# Tuning a nanobody against D-alanine--poly(phosphoribitol) ligase subunit 2

The nanobody covers a mostly helical face of this bacterial protein, where a hydrophobic patch lies beside several acidic side chains. All structures and binding effects here are computed; none are measured.

Target: METLLKILAELRPDVDFEENKELVDSGELDSFDIVSLVGELCEAYEIQIGAEDIIPENFNSVEAIMALVKRLQED

Starting nanobody: QVQLQESGGGLVQAGDSLRLSCAASGRTLSINVMGWFRQAPGKEREFVAASGHVSFYDDSVKGRFTISRNNAKNTVYLQMNSLKPEDTAVYYCVARVRVRGRGGGLGPLVDYWGQGTQVTVSS

Predicted structure:
């Protein structure tokens, strides 16, 4: 969790990730941000995230992002 | 500092293809992602495609546009096939770059934008 919050703060320090539960649906994170984030996550957690995983349900909140990471770590 | 140079824009007819290129120059460190945005007159700038660990496309261009990257040259390409009049816009290259921190370690991610290249698709 701490690693994820650090990555997010470095990516978009202007965004309050812990309060926003519609990061994608509100437009706070755009597709460019998400592709950037995916690269950081793959390196930090040693996982593989594919384009098929890039859906709003996986990125709308910190909790959703962490759940995606944990699911992919089990692979 | 990083500078981005776009090329490949122009005037074409519907159904034609164009290939855009964008080269990043300067004292670059690691490039996290490179991509393309576009802005048509009277509209907001919109995402087109990005190439990083994964490639991702806006739904409006999927199947017609292909993004690719030459990491050795810090260059991104956008192959634009089956062009439509609604693809008419200024296309901007963007690079999100990890810059060097104060102590020489990893610093923040910084976005650099090109000046844009005009793509015009006549019907």
């Amino acid at each position: 969790m701490e690693t994820l919050l650090k990555i997010l703060a470095e990516l978009r320090p202007d965004v309050d990730f812990e309060e926003n539960k519609e990061l994608v649906d509100s437009g706070e994170l755009d597709s460019f941000d998400i592709v950037s984030l995916v690269g950081e996550l793959c390196e930090a957690y040693e996982i593989q995230i594919g384009a098929e995983d890039i859906i709003p349900e996986n990125f709308n909140s910190v909790e959703a992002i962490m759940a995606l990471v944990k699911r992919l770590q089990e692979d | 500092q990083v500078q981005l140079q776009e090329s490949g824009g122009g005037l074409v007819q519907a159904g034609d293809s164009l290939r855009l290129s964008c080269a990043a120059s300067g004292r670059t460190l690691s490039i996290n992602v490179m991509g393309w945005f576009r802005q048509a007159p009277g509209k907001e700038r919109e995402f087109v495609a990005a190439s990083g660990h994964v490639s991702f496309y806006d739904d409006s261009v999927k199947g017609r546009f292909t993004i690719s990257r030459n990491n050795a040259k810090n260059t991104v390409y956008l192959q634009m096939n089956s062009l439509k009049p609604e693809d008419t816009a200024v296309y901007y290259c963007v690079a999100r770059v990890r810059v060097r921190g104060r102590g020489g370690g990893l610093g923040p991610l910084v976005d650099y934008w090109g000046q844009g290249t005009q793509v015009t698709v006549s019907s």

Numbering is sequential along each chain, with no antibody scheme. Each round changes the parent sequence, meaning the best nanobody so far, and is compared with it.

## Round 1: position 56

Tyrosine in place of Phe56 in CDR2 is predicted to leave the complex about as stable. Both rings rest on target Ser31, Val35 and Ile54, and the hydroxyl finds no partner. The parent stays.

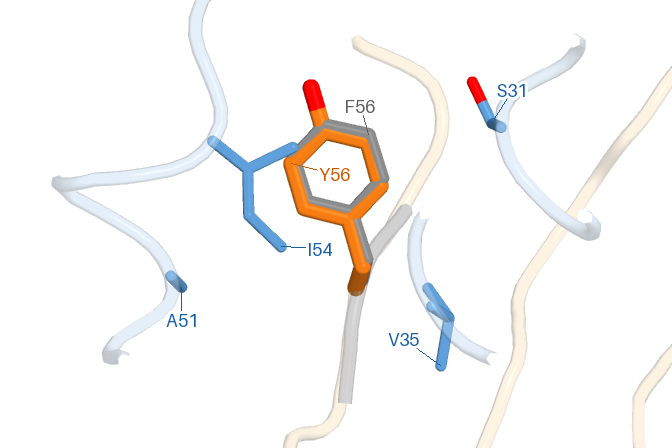
Tyrosine in place of Phe56 near target Ser31, Val35 and Ile54, with the old side chain gray, the new orange and the target blue. Each close-up shows one of several predicted models, with close polar atoms joined by dashes; only those that persist from model to model count as bonds in the text.

## Round 2: positions 32, 56 and 98

With leucine in place of Asn32, isoleucine in place of Phe56 and tryptophan in place of Arg98, the modelled variant binds less favorably. Leu32 gives up hydrogen bonds to target Ser36 and Glu40, and Ile56 trades target Ser31 for Ile34. Trp98 replaces salt bridges to target Glu10 and Glu40 with packing and a hydrogen bond to Glu40. Lost polar pairing may be the cost, though no change is isolated.

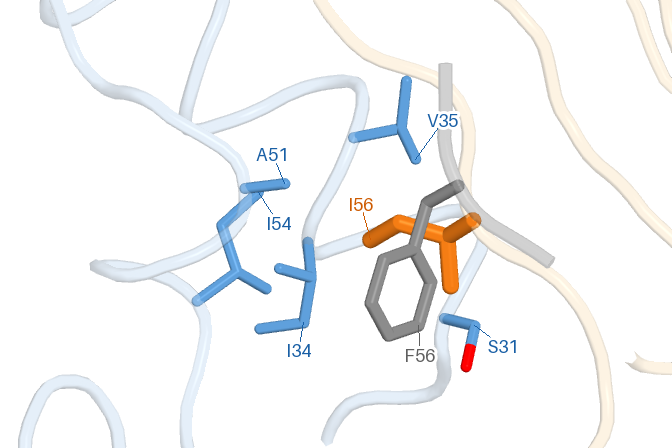
Isoleucine in place of Phe56 near target Ser31, Ile34, Val35 and Ile54.

## Round 3: position 33

With asparagine in place of Val33 in CDR1, predicted engagement is about the same. Asparagine keeps valine's contacts with target Phe32 and Ser36, hydrogen-bonds to both and reaches Val35. Stripping water from the amide may cancel that gain. The parent stays.

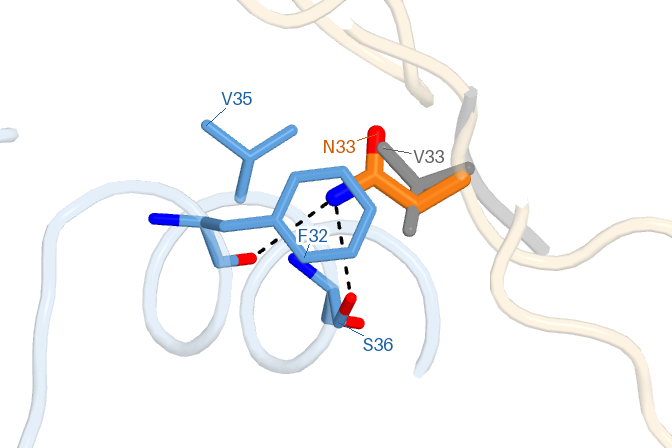
Asparagine in place of Val33 near target Phe32, Val35 and Ser36.

## Round 4: positions 32, 33 and 107

Arginine in place of Asn32, threonine in place of Val33 and tyrosine in place of Gly107 together likely favor complex formation. Arg32 exchanges hydrogen bonds to target Ser36 and Glu40 for salt bridges to Glu40 and Glu43, while Thr33 packs as valine did.

In CDR3, position 107, previously without a steady contact, now hydrogen-bonds to target Glu10 through its backbone, as does Leu109. Nanobody Leu106 settles against target Lys6 and Glu10. Charge pairing and a better-seated loop could both contribute. This becomes the parent sequence.

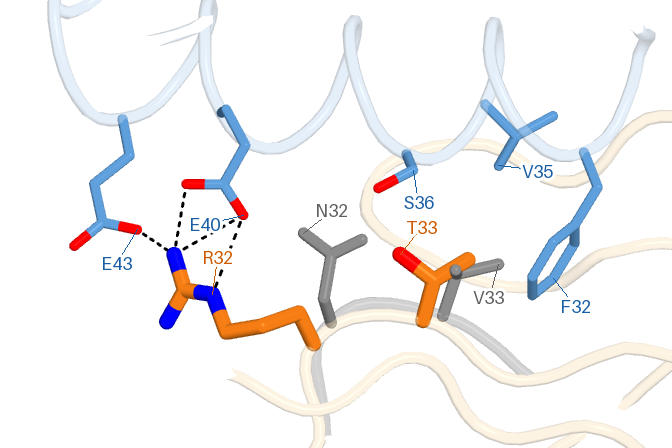
Arginine in place of Asn32 and threonine in place of Val33 near target Phe32, Ser36, Glu40 and Glu43.

## Round 5: positions 32, 54 and 56

Aspartate in place of Arg32, threonine in place of Val54 and tyrosine in place of Phe56 are predicted to destabilize the complex greatly. Asp32 hydrogen-bonds to target Ser36 but loses the salt bridges and puts negative charge beside Glu40, a plausible source of repulsion. Thr54 also leaves target Ala51, and Tyr56 loses target Ile54.

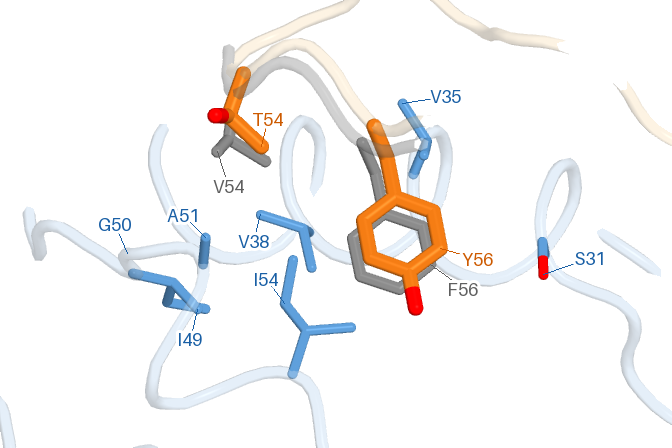
Threonine in place of Val54 and tyrosine in place of Phe56 near target Val35, Ala51 and Ile54.

## Round 6: positions 32, 105 and 108

With tyrosine in place of Arg32, tryptophan in place of Gly105 and lysine in place of Pro108, the modelled variant binds far less favorably. Tyr32 packs and hydrogen-bonds around target Gly39 and Glu40 but cannot form salt bridges. Position 105 loses its backbone bond to target Lys6, and 108 its faint contact with Glu10. Nanobody Arg98 also shifts from Glu10 to Glu43, so the damage may be spread out.

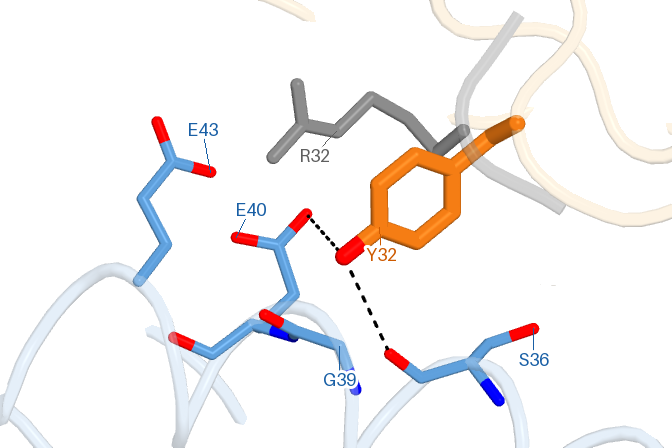
Tyrosine in place of Arg32 near target Ser36, Gly39, Glu40 and Glu43.

## Round 7: position 54

With tyrosine in place of Val54 in CDR2, predicted engagement is worse. Valine sits against target Ala51, whereas the ring only grazes Val35, Ile49 and Ile54. It is probably too bulky to seat here.

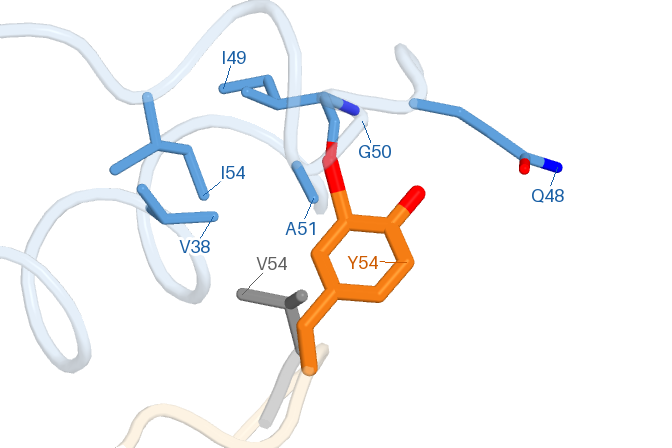
Tyrosine in place of Val54 near target Ile49, Ala51 and Ile54.

## Round 8: position 109

Methionine in place of Leu109 in CDR3 likely leaves complex formation about the same. It reaches target Glu40 while keeping the backbone bond to Glu10 and the packing on Leu11, which either hydrophobic side chain apparently supports. Leucine stays.

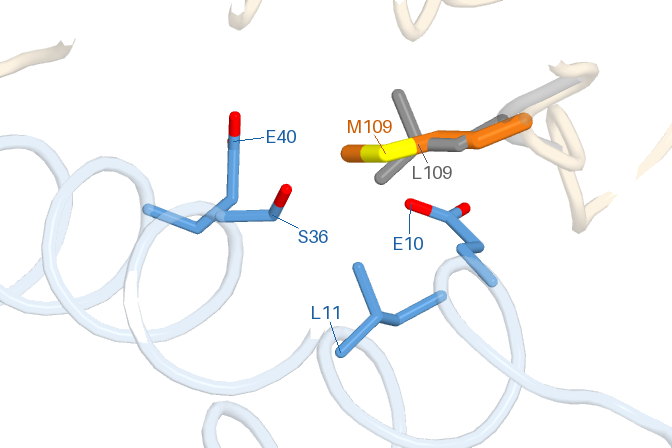
Methionine in place of Leu109 near target Glu10, Leu11 and Glu40.

## Round 9: position 96

Valine in place of Arg96 in CDR3 is predicted to destabilize the complex severely, leaving no reliable binding arrangement. Arginine lies along target Leu11 and Phe32 and forms a salt bridge with Asp33. Valine has neither the reach nor the charge, which suggests this arginine is an anchor.

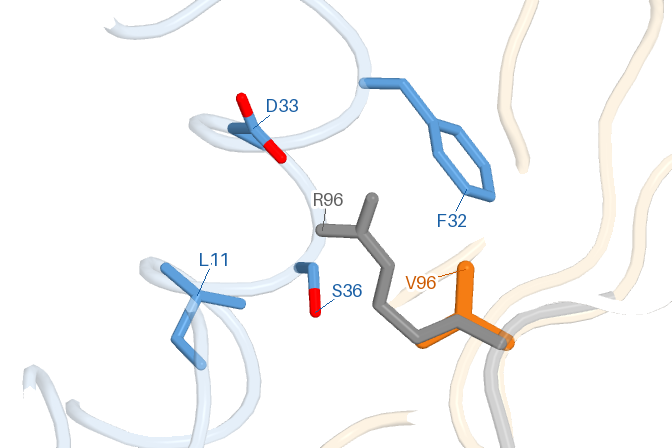
Valine in place of Arg96, overlaid on the parent's pose, near target Leu11, Phe32 and Asp33.

## Round 10: position 56

With tyrosine in place of Phe56, now on the round 4 parent, the modelled variant binds about as favorably. The ring again covers target Ser31, Val35 and Ile54, so this change alone is unlikely to explain round 5. Phenylalanine stays.

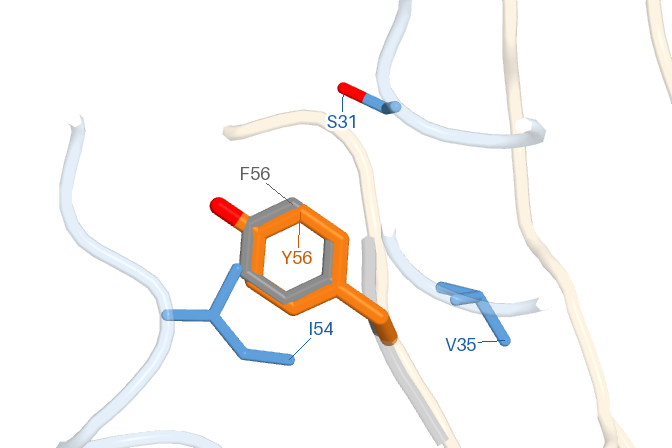
Tyrosine in place of Phe56 near target Ser31, Val35 and Ile54.

## Round 11: positions 35, 109 and 111

With histidine in place of Gly35, methionine in place of Leu109 and glycine in place of Asp111, predicted engagement is far worse, and the pose is uncertain. Methionine was tolerated alone, so suspicion falls on the other changes. Nanobody Gly35 and Asp111 both brush target Phe32; histidine might crowd that ring, and glycine might loosen CDR3.

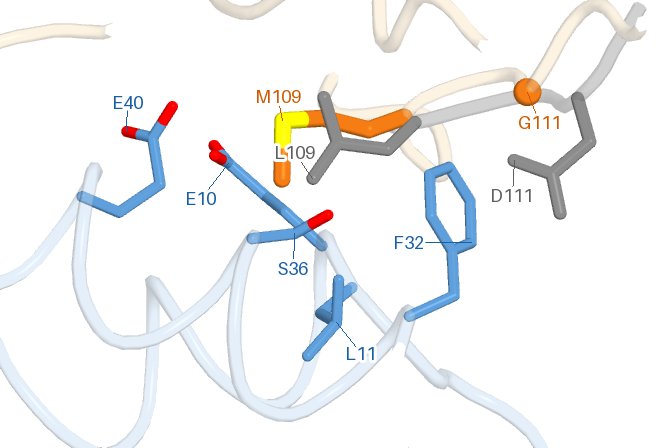
Methionine in place of Leu109 and glycine in place of Asp111 near target Glu10, Leu11 and Phe32.

## Round 12: positions 50, 54 and 56

Leucine in place of Ala50, leucine in place of Val54 and tryptophan in place of Phe56 likely disfavor complex formation strongly. No dependable pose emerges. The original CDR2 residues fit against target Phe32, Val35, Ala51 and Ile54, and enlarging all three may overfill that space.

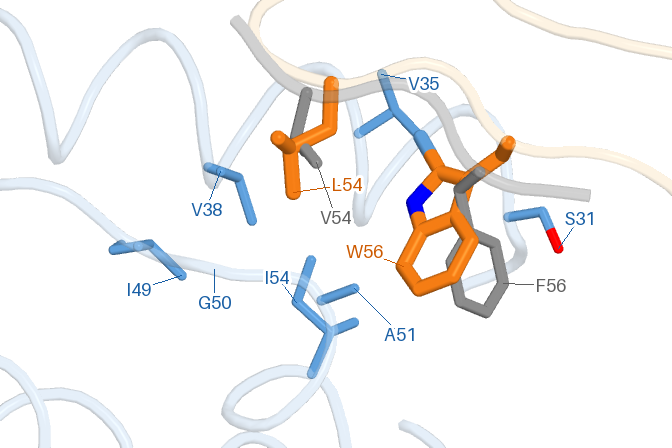
Leucine in place of Val54 and tryptophan in place of Phe56 near target Val35, Ala51 and Ile54.

## Round 13: positions 50, 96 and 108

Glycine in place of Ala50, threonine in place of Arg96 and leucine in place of Pro108 are predicted to destabilize the complex greatly, with no trustworthy pose. Glycine removes the methyl that met target Phe32 and Val35, and leucine alters the loop near Glu10. Given round 9, losing the arginine that pairs with target Asp33 could be enough by itself.

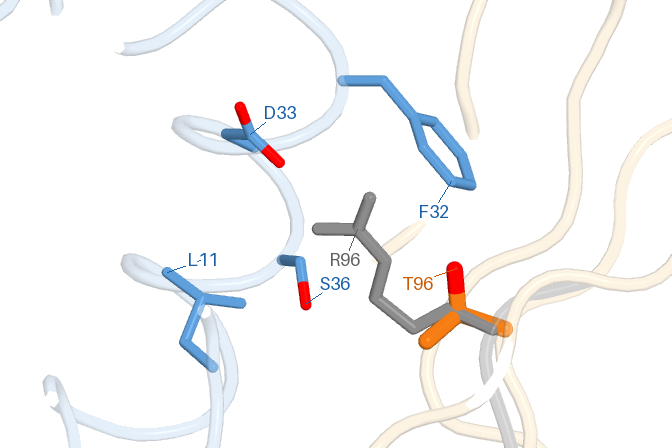
Threonine in place of Arg96, overlaid on the parent's pose, near target Leu11, Phe32 and Asp33.

## Round 14: position 98

With aspartate in place of Arg98 in CDR3, the modelled variant binds less favorably. The salt bridges to target Glu10 and Glu40 vanish, as expected for an acid facing acids, and nanobody Leu106 and Tyr107 lose their contacts. Nanobody Arg100 picks up Glu10, perhaps softening the loss.

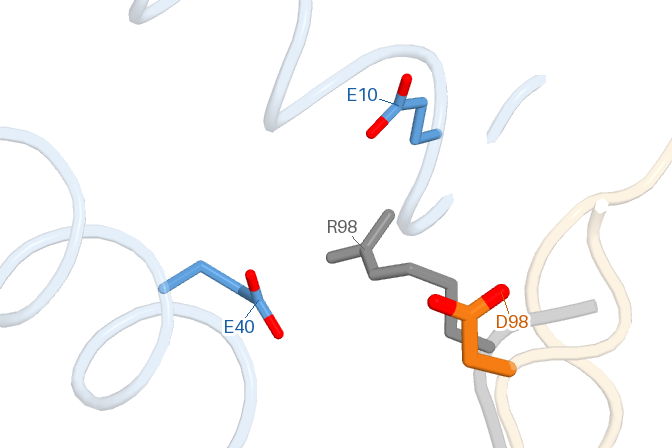
Aspartate in place of Arg98 near target Glu10 and Glu40.

## Round 15: position 98

With tyrosine in place of Arg98, predicted engagement is far worse. Tyrosine hydrogen-bonds to target Glu10 and Glu40, but neutral bonds seem a poor substitute for salt bridges, and nanobody Leu106 again pulls away. The contacts don't clearly explain why it fares worse than aspartate.

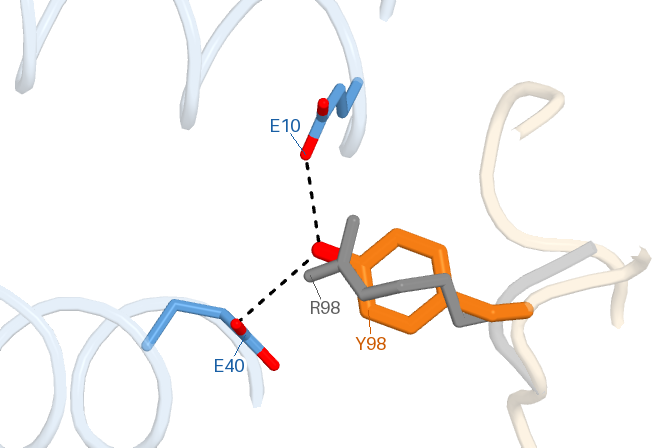
Tyrosine in place of Arg98 near target Glu10 and Glu40.

## Round 16: positions 33, 98 and 105

Valine in place of Thr33, leucine in place of Arg98 and serine in place of Gly105 likely disfavor complex formation strongly. Val33 keeps target Phe32 but loses Ser36, Leu98 holds neither glutamate, and Ser105 drops the backbone bond to target Lys6. This fits a need for positive charge at 98, though the other changes may contribute.

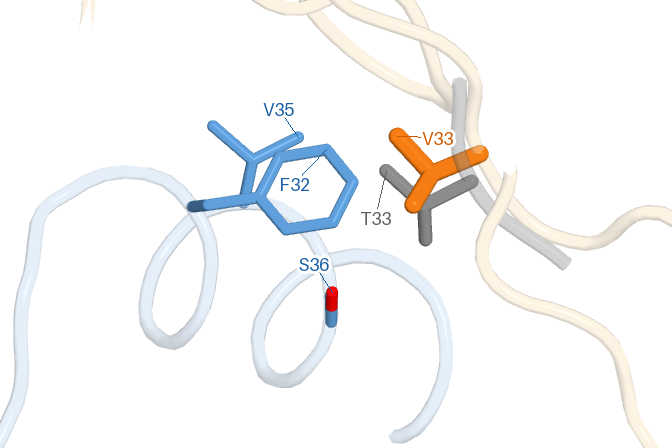
Valine in place of Thr33 near target Phe32, Val35 and Ser36.

## Round 17: position 94

Proline in place of Val94, at the base of CDR3, is predicted to destabilize the complex. Both pack against target Phe32, so the contacts don't explain it. Proline lacks a backbone NH and may disturb the strand supporting the loop.

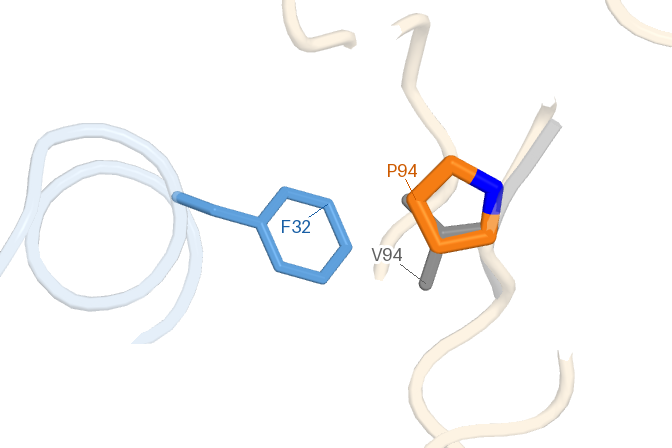
Proline in place of Val94 near target Phe32.

## Round 18: position 52

With serine in place of Gly52 in CDR2, the modelled variant binds more favorably. Glycine only skims target Val35, while serine packs against it and hydrogen-bonds to its backbone. Nanobody Val54 also gains target Val38, Gly50 and Ile54, suggesting that the small polar side chain seats the loop better. This change is kept.

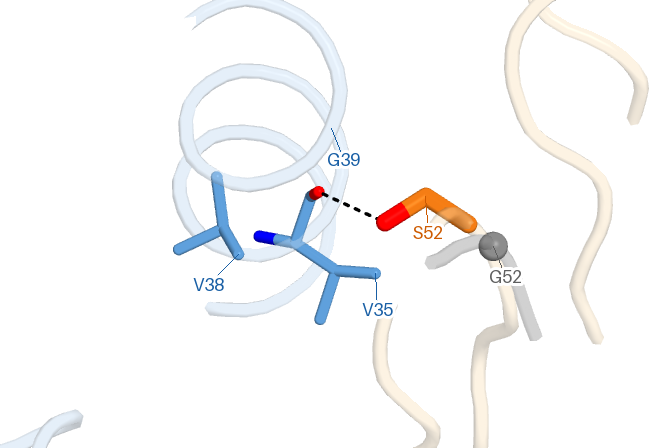
Serine in place of Gly52 near target Val35, Val38 and Gly39.

## What this target wants

The best design carries Arg32, Thr33 and Tyr107 from round 4 plus Ser52. It is predicted to bind far better than the starting nanobody, with a confidently modelled interface.

Final nanobody: QVQLQESGGGLVQAGDSLRLSCAASGRTLSIRTMGWFRQAPGKEREFVAASSHVSFYDDSVKGRFTISRNNAKNTVYLQMNSLKPEDTAVYYCVARVRVRGRGGGLYPLVDYWGQGTQVTVSS

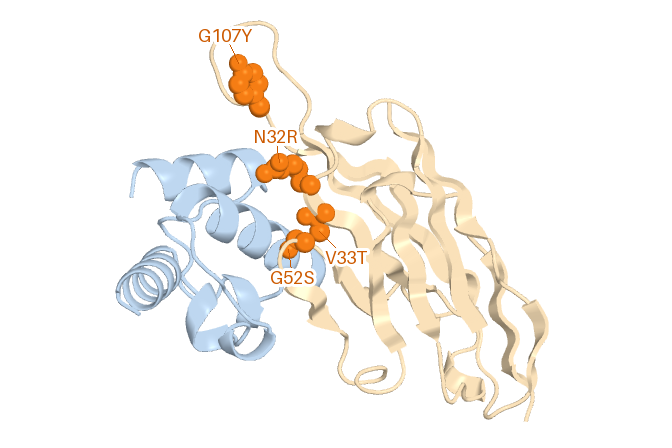
The final complex, with the target pale blue, the nanobody pale orange and side chains that differ from the start as orange spheres.

The predictions favor arginines facing the target's acids: nanobody Arg96 for Asp33, Arg98 for Glu10 and Glu40, and Arg32 for Glu40 and Glu43. Single changes support the first two, while Arg32 was only varied in combination.

They also favor a snug fit around target Phe32 and Val35, supplied by nanobody Thr33, Phe37, Phe47, Ala50 and Val94. CDR2 does best with serine at 52, compact valine at 54 and phenylalanine or tyrosine at 56. In CDR3, backbone bonds from 107 and 109 hold target Glu10, with leucine or methionine at 109 covering Leu11.

The computed results argue against neutral or acidic replacements for those arginines, a large ring at 54, proline at 94, and enlarging several CDR2 side chains at once.